# Substitutions in a nanobody against a halobacterial output domain-containing protein

The target was a halobacterial output domain-containing protein from the Rhizobium/Agrobacterium group.

Target sequence: MINPREQVISCFNERGSVVTIIKAMRKPDPDAVDEAPLTVIYYTVDGYLVELLPDGNFEIVLTREKLTRAK

Starting nanobody, numbered sequentially along the chain: QVQLQQSGGGLVQAGGSLRLSCAASGRTSNILMSGWFRQAPGKEREFVGGINFIVNIITYADSVRGRFTISRDDAKATVYLQMNSLKPEDTAVYYCATVARVLDGGKYVYKPIWGQGTQVTVSS

The two are predicted to dock like this:
């Protein structure tokens, strides 16, 4: 069964290689009440946590490497 | 607030093994990932490997794949880096890092925290 909460986003890293990002919905933290709204978390298929930037591109949180959304 | 304490490291001959530890204290339940980085003299800090706790994905740099293993002990809030088949080029200061998701002014932000570093020296 396909998970309708997950989306795939294609990006390019600073070297021009394709990086695939998963957009997922998760509880905001494990201590949040069960009724709390889900929030968006982004990570690469390799498991790197990424952050959506105000310009619509992404950044890998631990390395600060920029990821440019593919058209 | 999360604090990290690293342990392990030291001097070892090529082909040997070491295990590094990274123990988290404070509010550890909102840690989303941990990673290991290293920095040799005169070089930039490089990623070694990491674990994403949300989806349980472990990733390694190509230079260490097959030789290093990341594991965890959730009861101790500790992440380990088992380093086998060590080479002189693995000589570096090793850092662990975590990313916590914290609420700041009604908005969730990511807060990276770094350990103090530990020296690993591999003699030929």
């Amino acid at each position: 069964m396909i998970n309708p909460r997950e989306q795939v986003i294609s990006c390019f890293n600073e070297r021009g290689s394709v990086v695939t990002i998963i957009k997922a919905m998760r509880k905001p933290d494990p201590d949040a009440v069960d009724e709390a709204p889900l929030t968006v978390i982004y990570y690469t298929v390799d498991g790197y946590l990424v952050e959506l930037l105000p310009d619509g591109n992404f950044e890998i949180v631990l390395t600060r490497e920029k990821l440019t959304r593919a058209k | 607030q999360v604090q990290l304490q690293q342990s392990g490291g030291g001097l070892v001959q090529a082909g040997g093994s070491l295990r590094l530890s990274c123990a988290a204290s404070g509010r550890t339940s909102n840690i989303l990932m941990s990673g290991w980085f290293r920095q040799a003299p005169g070089k930039e800090r490089e990623f070694v490997g990491g674990i994403n706790f949300i989806v349980n994905i472990i990733t390694y740099a190509d230079s260490v794949r097959g030789r290093f293993t990341i594991s965890r002990d959730d009861a101790k809030a500790t992440v380990y880096l088992q380093m086998n088949s060590l080479k002189p080029e693995d000589t570096a200061v090793y850092y662990c890092a975590t990313v916590a998701r914290v609420l700041d002014g009604g908005k969730y932000v990511y807060k990276p925290i770094w350990g103090q570093g530990t020296q690993v020296t591999v003699s030929s």

All structures and binding outcomes here were computational predictions, and none was measured.

## Threonine in place of Ser34

With threonine in place of the binder's Ser34, recognition of the target was predicted to continue essentially unaltered. Neither side chain made a steady target contact from this CDR1 position, so the added methyl group apparently had nothing to engage. The starting design remained the parent sequence.

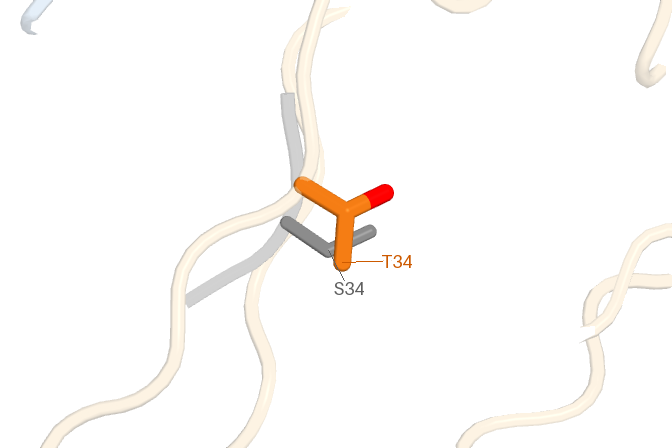
Threonine in place of binder Ser34, with the old side chain gray and the new one orange; target residues, blue in other close-ups, are too distant to appear. Dashes in these pictures mark polar contacts in a single prediction; some don't hold up in repeat predictions, and the text doesn't count them.

## Leucine in place of Ile54, asparagine in place of Arg101 and valine in place of Pro112

Together, leucine in place of Ile54, asparagine in place of Arg101 and valine in place of Pro112 outperformed the parent sequence in predicted binding. In CDR3, Arg101 had hydrogen-bonded to target Thr39, whereas Asn101 bonded to the backbone of target Pro28. Pro112 had only grazed target Leu62, while Val112 settled against target Val61.

In CDR2, Ile54 had rested on target Arg26 and Ile41, but Leu54 merely brushed the latter. Binder Met33 also lost contact with target Leu49. The new nonpolar contact may have helped offset these losses, but no substitution could be credited alone. All three were carried forward.

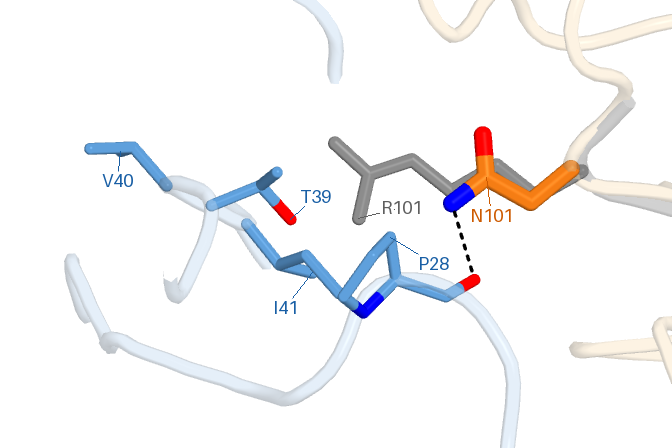
Asparagine in place of binder Arg101, with target Pro28, Thr39, Val40 and Ile41.

## Lysine in place of Leu103

Next to the parent sequence, the variant with lysine in place of Leu103 was predicted to bind about equally well. Neither CDR3 residue held a steady target contact. Elsewhere, binder Phe47 gained contact with target Thr63, while binder Arg27, Ser29 and Asn101 lost their polar links to target Asp29, Asp31 and Pro28, respectively. These changes apparently balanced out or mattered little, and lysine was not kept.

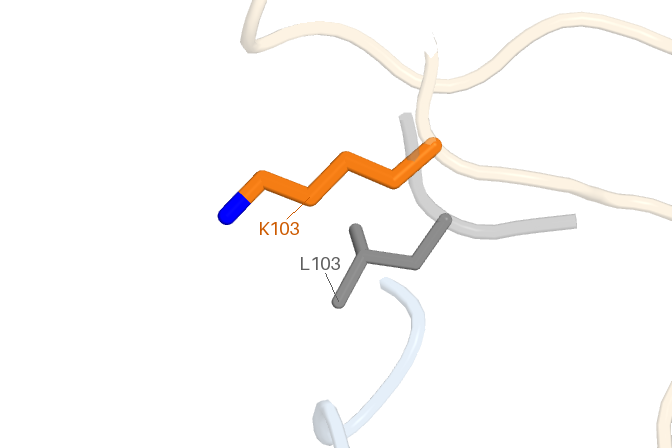
Lysine in place of binder Leu103, with no target residue near enough to draw.

## Aspartate in place of Leu32

With aspartate in place of Leu32, recognition was predicted to improve. This CDR1 leucine had lain against target Leu49, whereas aspartate formed a salt bridge with target Arg26. The pose shifted: binder Met33 and Asn52 now met target Leu49, and binder Tyr108 reached target Pro37. Binder Arg27, Ser29 and Asn52 lost contacts with target Asp29, Asp31 and Gly47, respectively.

The gain plausibly came from pairing opposite charges while other residues covered the nonpolar surface that leucine had left. This variant became the parent sequence.

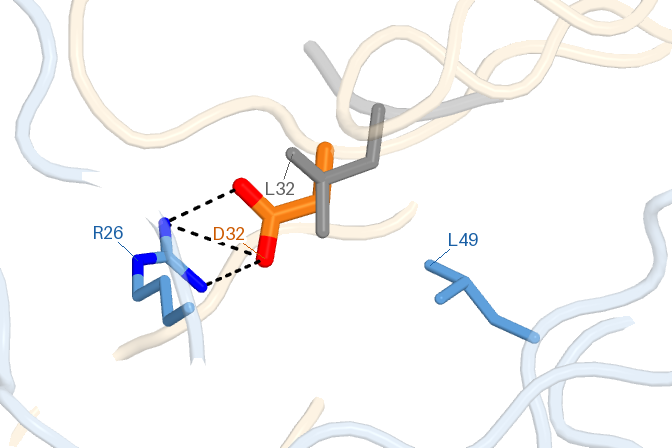
Aspartate in place of binder Leu32, with target Arg26 and Leu49.

## Tryptophan in place of Met33

Tryptophan in place of Met33 underperformed the parent sequence in modelled binding. The CDR1 methionine had nestled against target Tyr48, Leu49 and Leu62. Tryptophan kept the leucine contacts and hydrogen-bonded to the backbone of target Gly47, but both it and binder Thr59 lost target Tyr48. Binder Asn52 shifted its packing from target Leu49 to Gly47. The rigid indole probably fitted this patch less well than flexible methionine, which was retained.

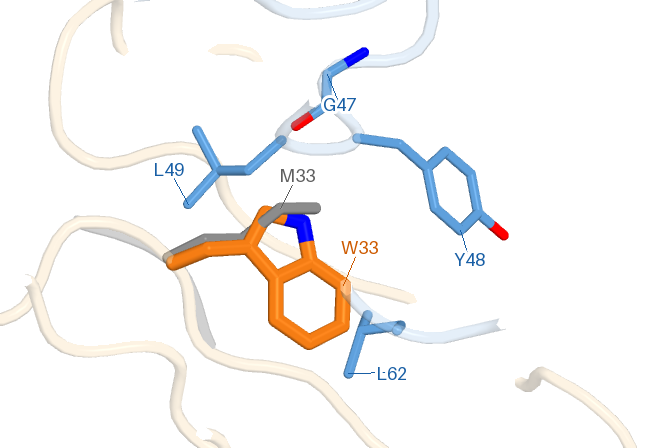
Tryptophan in place of binder Met33, with the old binder laid onto the new pose beside target Gly47, Tyr48, Leu49 and Leu62.

## Aspartate in place of Val55

Compared with the parent sequence, the variant with aspartate in place of Val55 was predicted to bind far worse. The CDR2 valine had leaned on target Tyr43, and the variant could not be placed on the target with confidence. A carboxylate beside that aromatic ring would probably shed water without gaining a charged partner. Valine stayed.

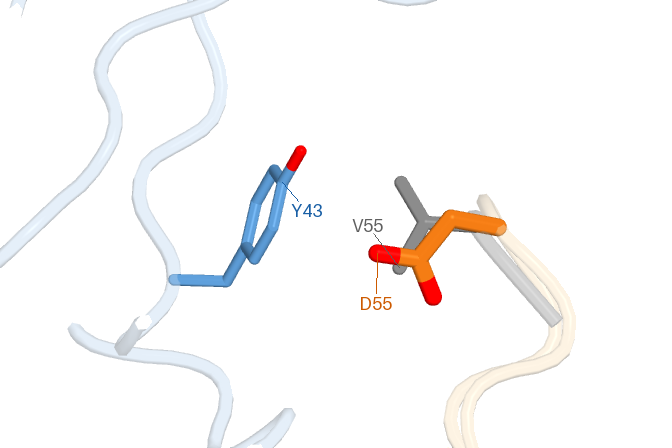
Aspartate in place of binder Val55, laid onto the earlier pose beside target Tyr43.

## Tyrosine in place of Thr59

With tyrosine in place of Thr59, recognition was expected to deteriorate. The CDR2 threonine had hydrogen-bonded to the backbone of target Asp46 and touched target Tyr48. Tyrosine lay against target Gly47 and Tyr48 but lacked that bond, perhaps because its hydroxyl sat too far out. Binder Met33, Asn52 and Val112 also lost contacts with target Tyr48, Leu49 and Val61, respectively. The substitution was dropped.

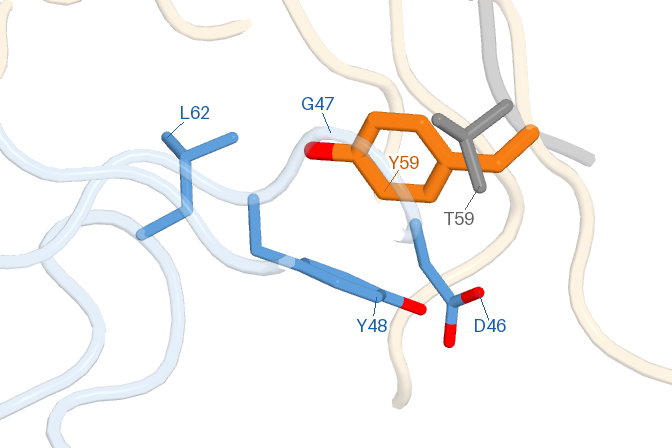
Tyrosine in place of binder Thr59, with target Asp46, Gly47, Tyr48 and Leu62.

## Arginine in place of Met33

Arginine in place of Met33 fell far below the parent sequence in predicted binding. Methionine had contacted target Tyr48, Leu49 and Leu62, whereas arginine yielded no reliable pose. Burying a charge there was probably costly. Taken with the tryptophan result, this suggested a need for both flexibility and nonpolar character, and methionine stayed.

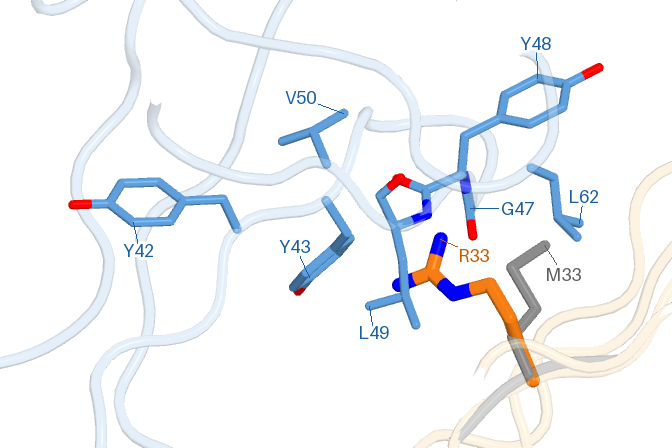
Arginine in place of binder Met33, laid onto the earlier pose among target residues including Tyr48, Leu49 and Leu62.

## Threonine in place of Val99

Next to the parent sequence, the variant with threonine in place of Val99 had about the same computed binding. Both CDR3 side chains sat against target Leu49, Val61 and Leu62, although binder Asn52 lost its contact with target Leu49. Threonine branches like valine, so shape may have mattered more here than strict hydrophobicity. The parent sequence was unchanged.

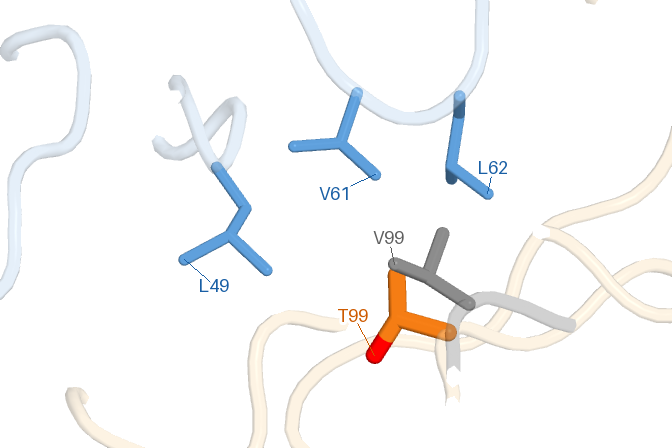
Threonine in place of binder Val99, with target Leu49, Val61 and Leu62.

## Glutamate in place of Arg27

With glutamate in place of Arg27, recognition was predicted to worsen. The CDR1 arginine had lightly touched target Asp34, while glutamate found no steady partner. Binder Asn52 and Tyr108 also came away from target Leu49 and Pro37, respectively. Repulsion from the acidic target loop was a plausible cause, even though the original contact was faint. Arginine was retained.

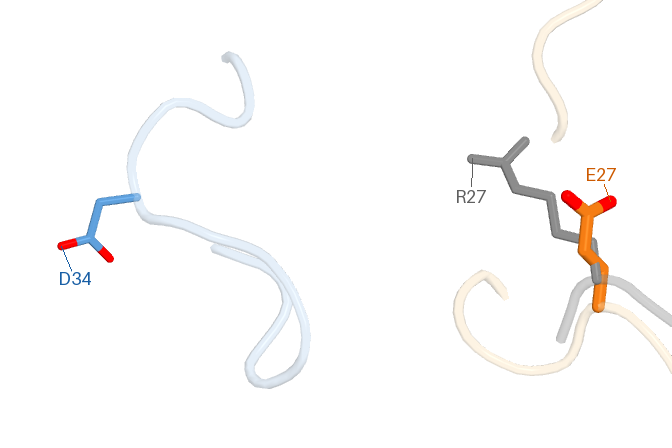
Glutamate in place of binder Arg27, with target Asp34.

## Glycine in place of Tyr108

Glycine in place of Tyr108 surpassed the parent sequence in predicted binding. The CDR3 tyrosine had rested on target Pro37, and glycine only skimmed target Pro37 and Leu38. The gains lay elsewhere: binder Asn30 met target Ala36, binder Leu54 met target Arg26, and binder Asn101 hydrogen-bonded to the backbone of target Leu38. Binder Asn52 and Val112 lost contact with target Leu49 and Val61, respectively.

Removing the ring, or freeing the backbone, may have let the binder settle closer to this target loop. Glycine was carried forward.

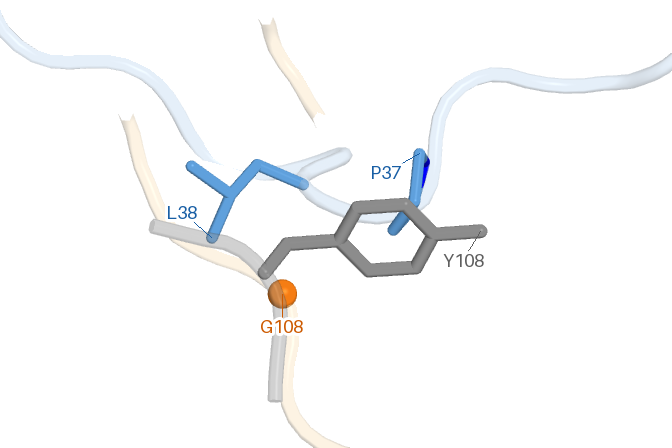
Glycine in place of binder Tyr108, with target Pro37 and Leu38.

## Lysine in place of Leu103, alongside Gly108

Beside the new parent sequence, the variant with lysine in place of Leu103 was expected to bind about equally well. Leucine now reached target Pro37, and lysine preserved that contact, presumably through the hydrocarbon part of its side chain. The charge brought no evident benefit, and leucine stayed.

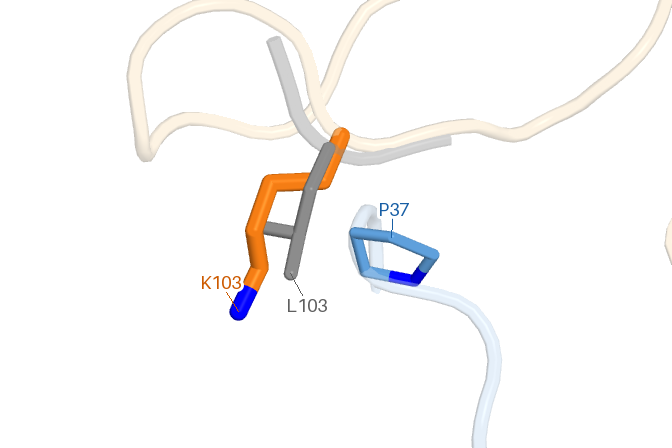
Lysine in place of binder Leu103, with target Pro37.

## Tryptophan in place of Val102

With tryptophan in place of Val102, predicted recognition stayed much the same. Both CDR3 residues only grazed target Pro37, so the larger ring appeared to find little extra surface. Binder Ser29 gained a hydrogen bond to target Asp34 without changing the outcome. Tryptophan was not adopted.

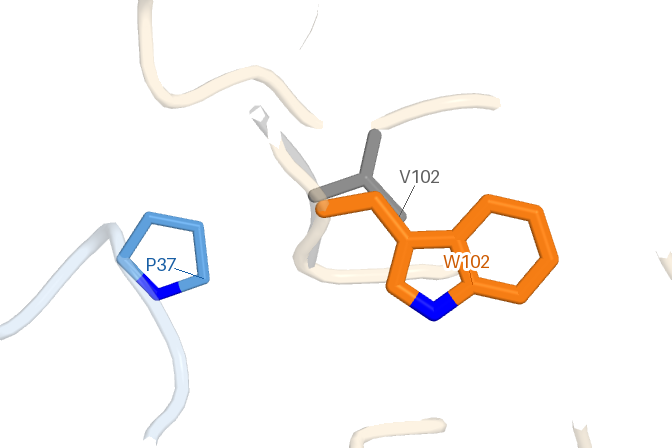
Tryptophan in place of binder Val102, with target Pro37.

## Threonine in place of Ser34, alongside Gly108

Threonine in place of Ser34 roughly matched this parent sequence in computed binding. Serine now brushed target Leu62, while threonine made no lasting contact. That marginal touch apparently contributed little, and serine remained.

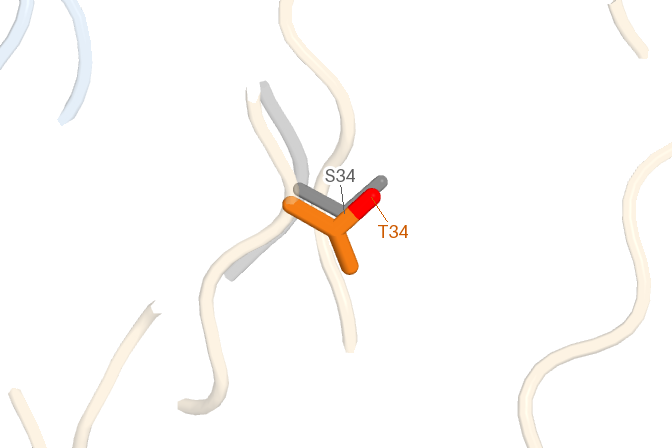
Threonine in place of binder Ser34, with no target residue close enough to show.

## Isoleucine in place of Asn30

Relative to the parent sequence, the variant with isoleucine in place of Asn30 was predicted to bind about as well. Either CDR1 side chain lay against target Ala36, suggesting that this small contact was indifferent to polarity. Asparagine was kept.

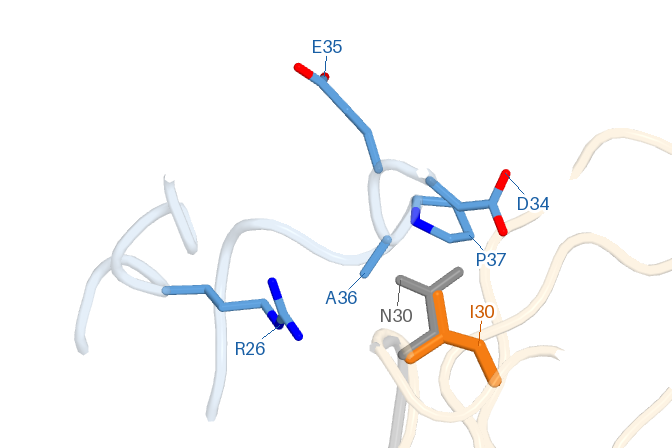
Isoleucine in place of binder Asn30, with target Arg26, Asp34, Glu35, Ala36 and Pro37.

## Arginine in place of Gly35

With arginine in place of Gly35, recognition was predicted to deteriorate sharply. Glycine, at the end of CDR1, had just reached target Leu62, and the variant gave no dependable pose. There was probably too little room for a long, charged side chain beside that nonpolar patch. Glycine stayed.

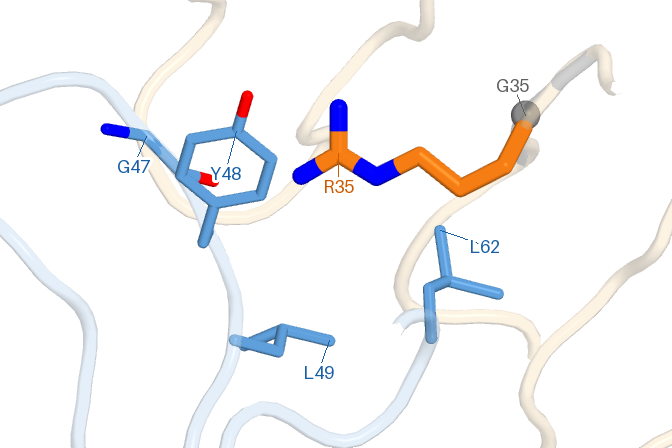
Arginine in place of binder Gly35, laid onto the earlier pose with target Gly47, Tyr48, Leu49 and Leu62.

## Leucine in place of Phe53, lysine in place of Leu103 and glutamate in place of Asp104

The set of leucine in place of Phe53, lysine in place of Leu103 and glutamate in place of Asp104 was about level with the parent sequence in modelled binding. Positions 53 in CDR2 and 104 in CDR3 lacked steady target contacts before and after, and lysine again preserved the contact with target Pro37. Binder Ile57 gained contact with target Asp46, to no evident advantage. None of the substitutions was kept.

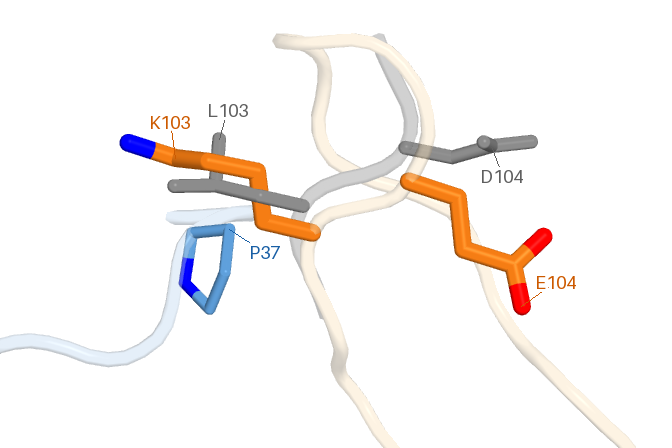
Lysine in place of binder Leu103 and glutamate in place of binder Asp104, with target Pro37.

## Methionine in place of Asn52

Next to the parent sequence, the variant with methionine in place of Asn52 was predicted to bind worse. The CDR2 asparagine had touched target Gly47 and hydrogen-bonded to its backbone. Methionine spread across target Tyr43, Gly47 and Leu49 without that bond. Binder Leu54 gained contact with target Ile2, while binder Met33 lost target Tyr48. Broader packing seemingly failed to replace a well-placed hydrogen bond, and asparagine was retained.

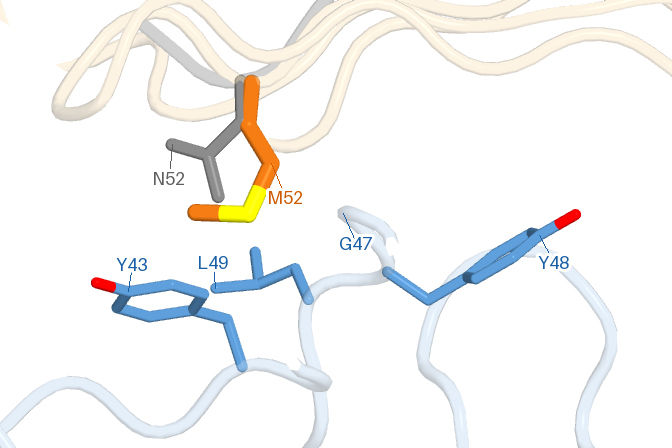
Methionine in place of binder Asn52, with target Tyr43, Gly47, Tyr48 and Leu49.

## Asparagine in place of Ser34, proline in place of Gly35 and isoleucine in place of Tyr110

With asparagine in place of Ser34, proline in place of Gly35 and isoleucine in place of Tyr110, predicted recognition fell steeply. Ser34 and Gly35 had grazed target Leu62, while Tyr110 in CDR3 had covered target Leu38, Leu49 and Val61. No convincing pose emerged. Proline may have strained the backbone, or the aromatic ring may have been missed, but the effects could not be separated. The set was discarded.

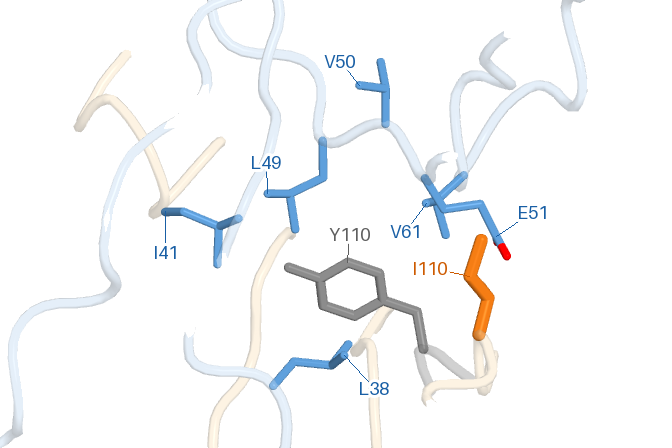
Isoleucine in place of binder Tyr110, laid onto the earlier pose among target residues including Leu38, Leu49 and Val61.

## The resulting design and what the predictions favored

The best design carried Asp32, Leu54, Asn101, Gly108 and Val112. It was predicted to bind far better than the starting nanobody, with moderate confidence in the modelled interface.

Final sequence: QVQLQQSGGGLVQAGGSLRLSCAASGRTSNIDMSGWFRQAPGKEREFVGGINFLVNIITYADSVRGRFTISRDDAKATVYLQMNSLKPEDTAVYYCATVANVLDGGKGVYKVIWGQGTQVTVSS

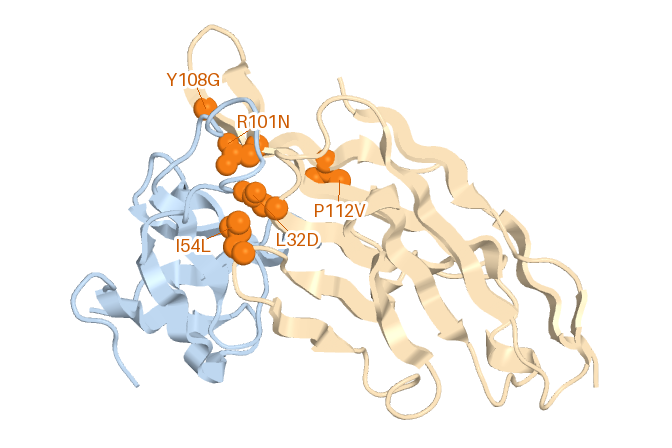
The whole final complex, with the target pale blue, the binder pale orange and side chains that differ from the start as orange spheres.

The predictions favored uncharged, mostly nonpolar cover over target Tyr48, Leu49, Val61 and Leu62, supplied by binder Met33, Val99, Tyr110 and the framework residues Phe37 and Phe47. Flexible methionine suited position 33, while either valine or threonine served at 99. Nearby, nonpolar Val55 suited target Tyr43.

Around this center, they favored complementary charges, with binder Asp32 facing target Arg26 and binder Arg27 facing target Asp34. Short polar residues, binder Asn52, Thr59 and Asn101, bonded to the target backbone at Gly47, Asp46 and Leu38, respectively. Glycine was preferred to tyrosine at binder position 108, while positions 30, 34, 102 and 103 tolerated the single substitutions tried.

In the binder, the predictions argued against arginine at 33 or 35, negative charge at 27 or 55, a bulky ring at 33, and trading the hydrogen bonds at 52 or 59 for larger side chains.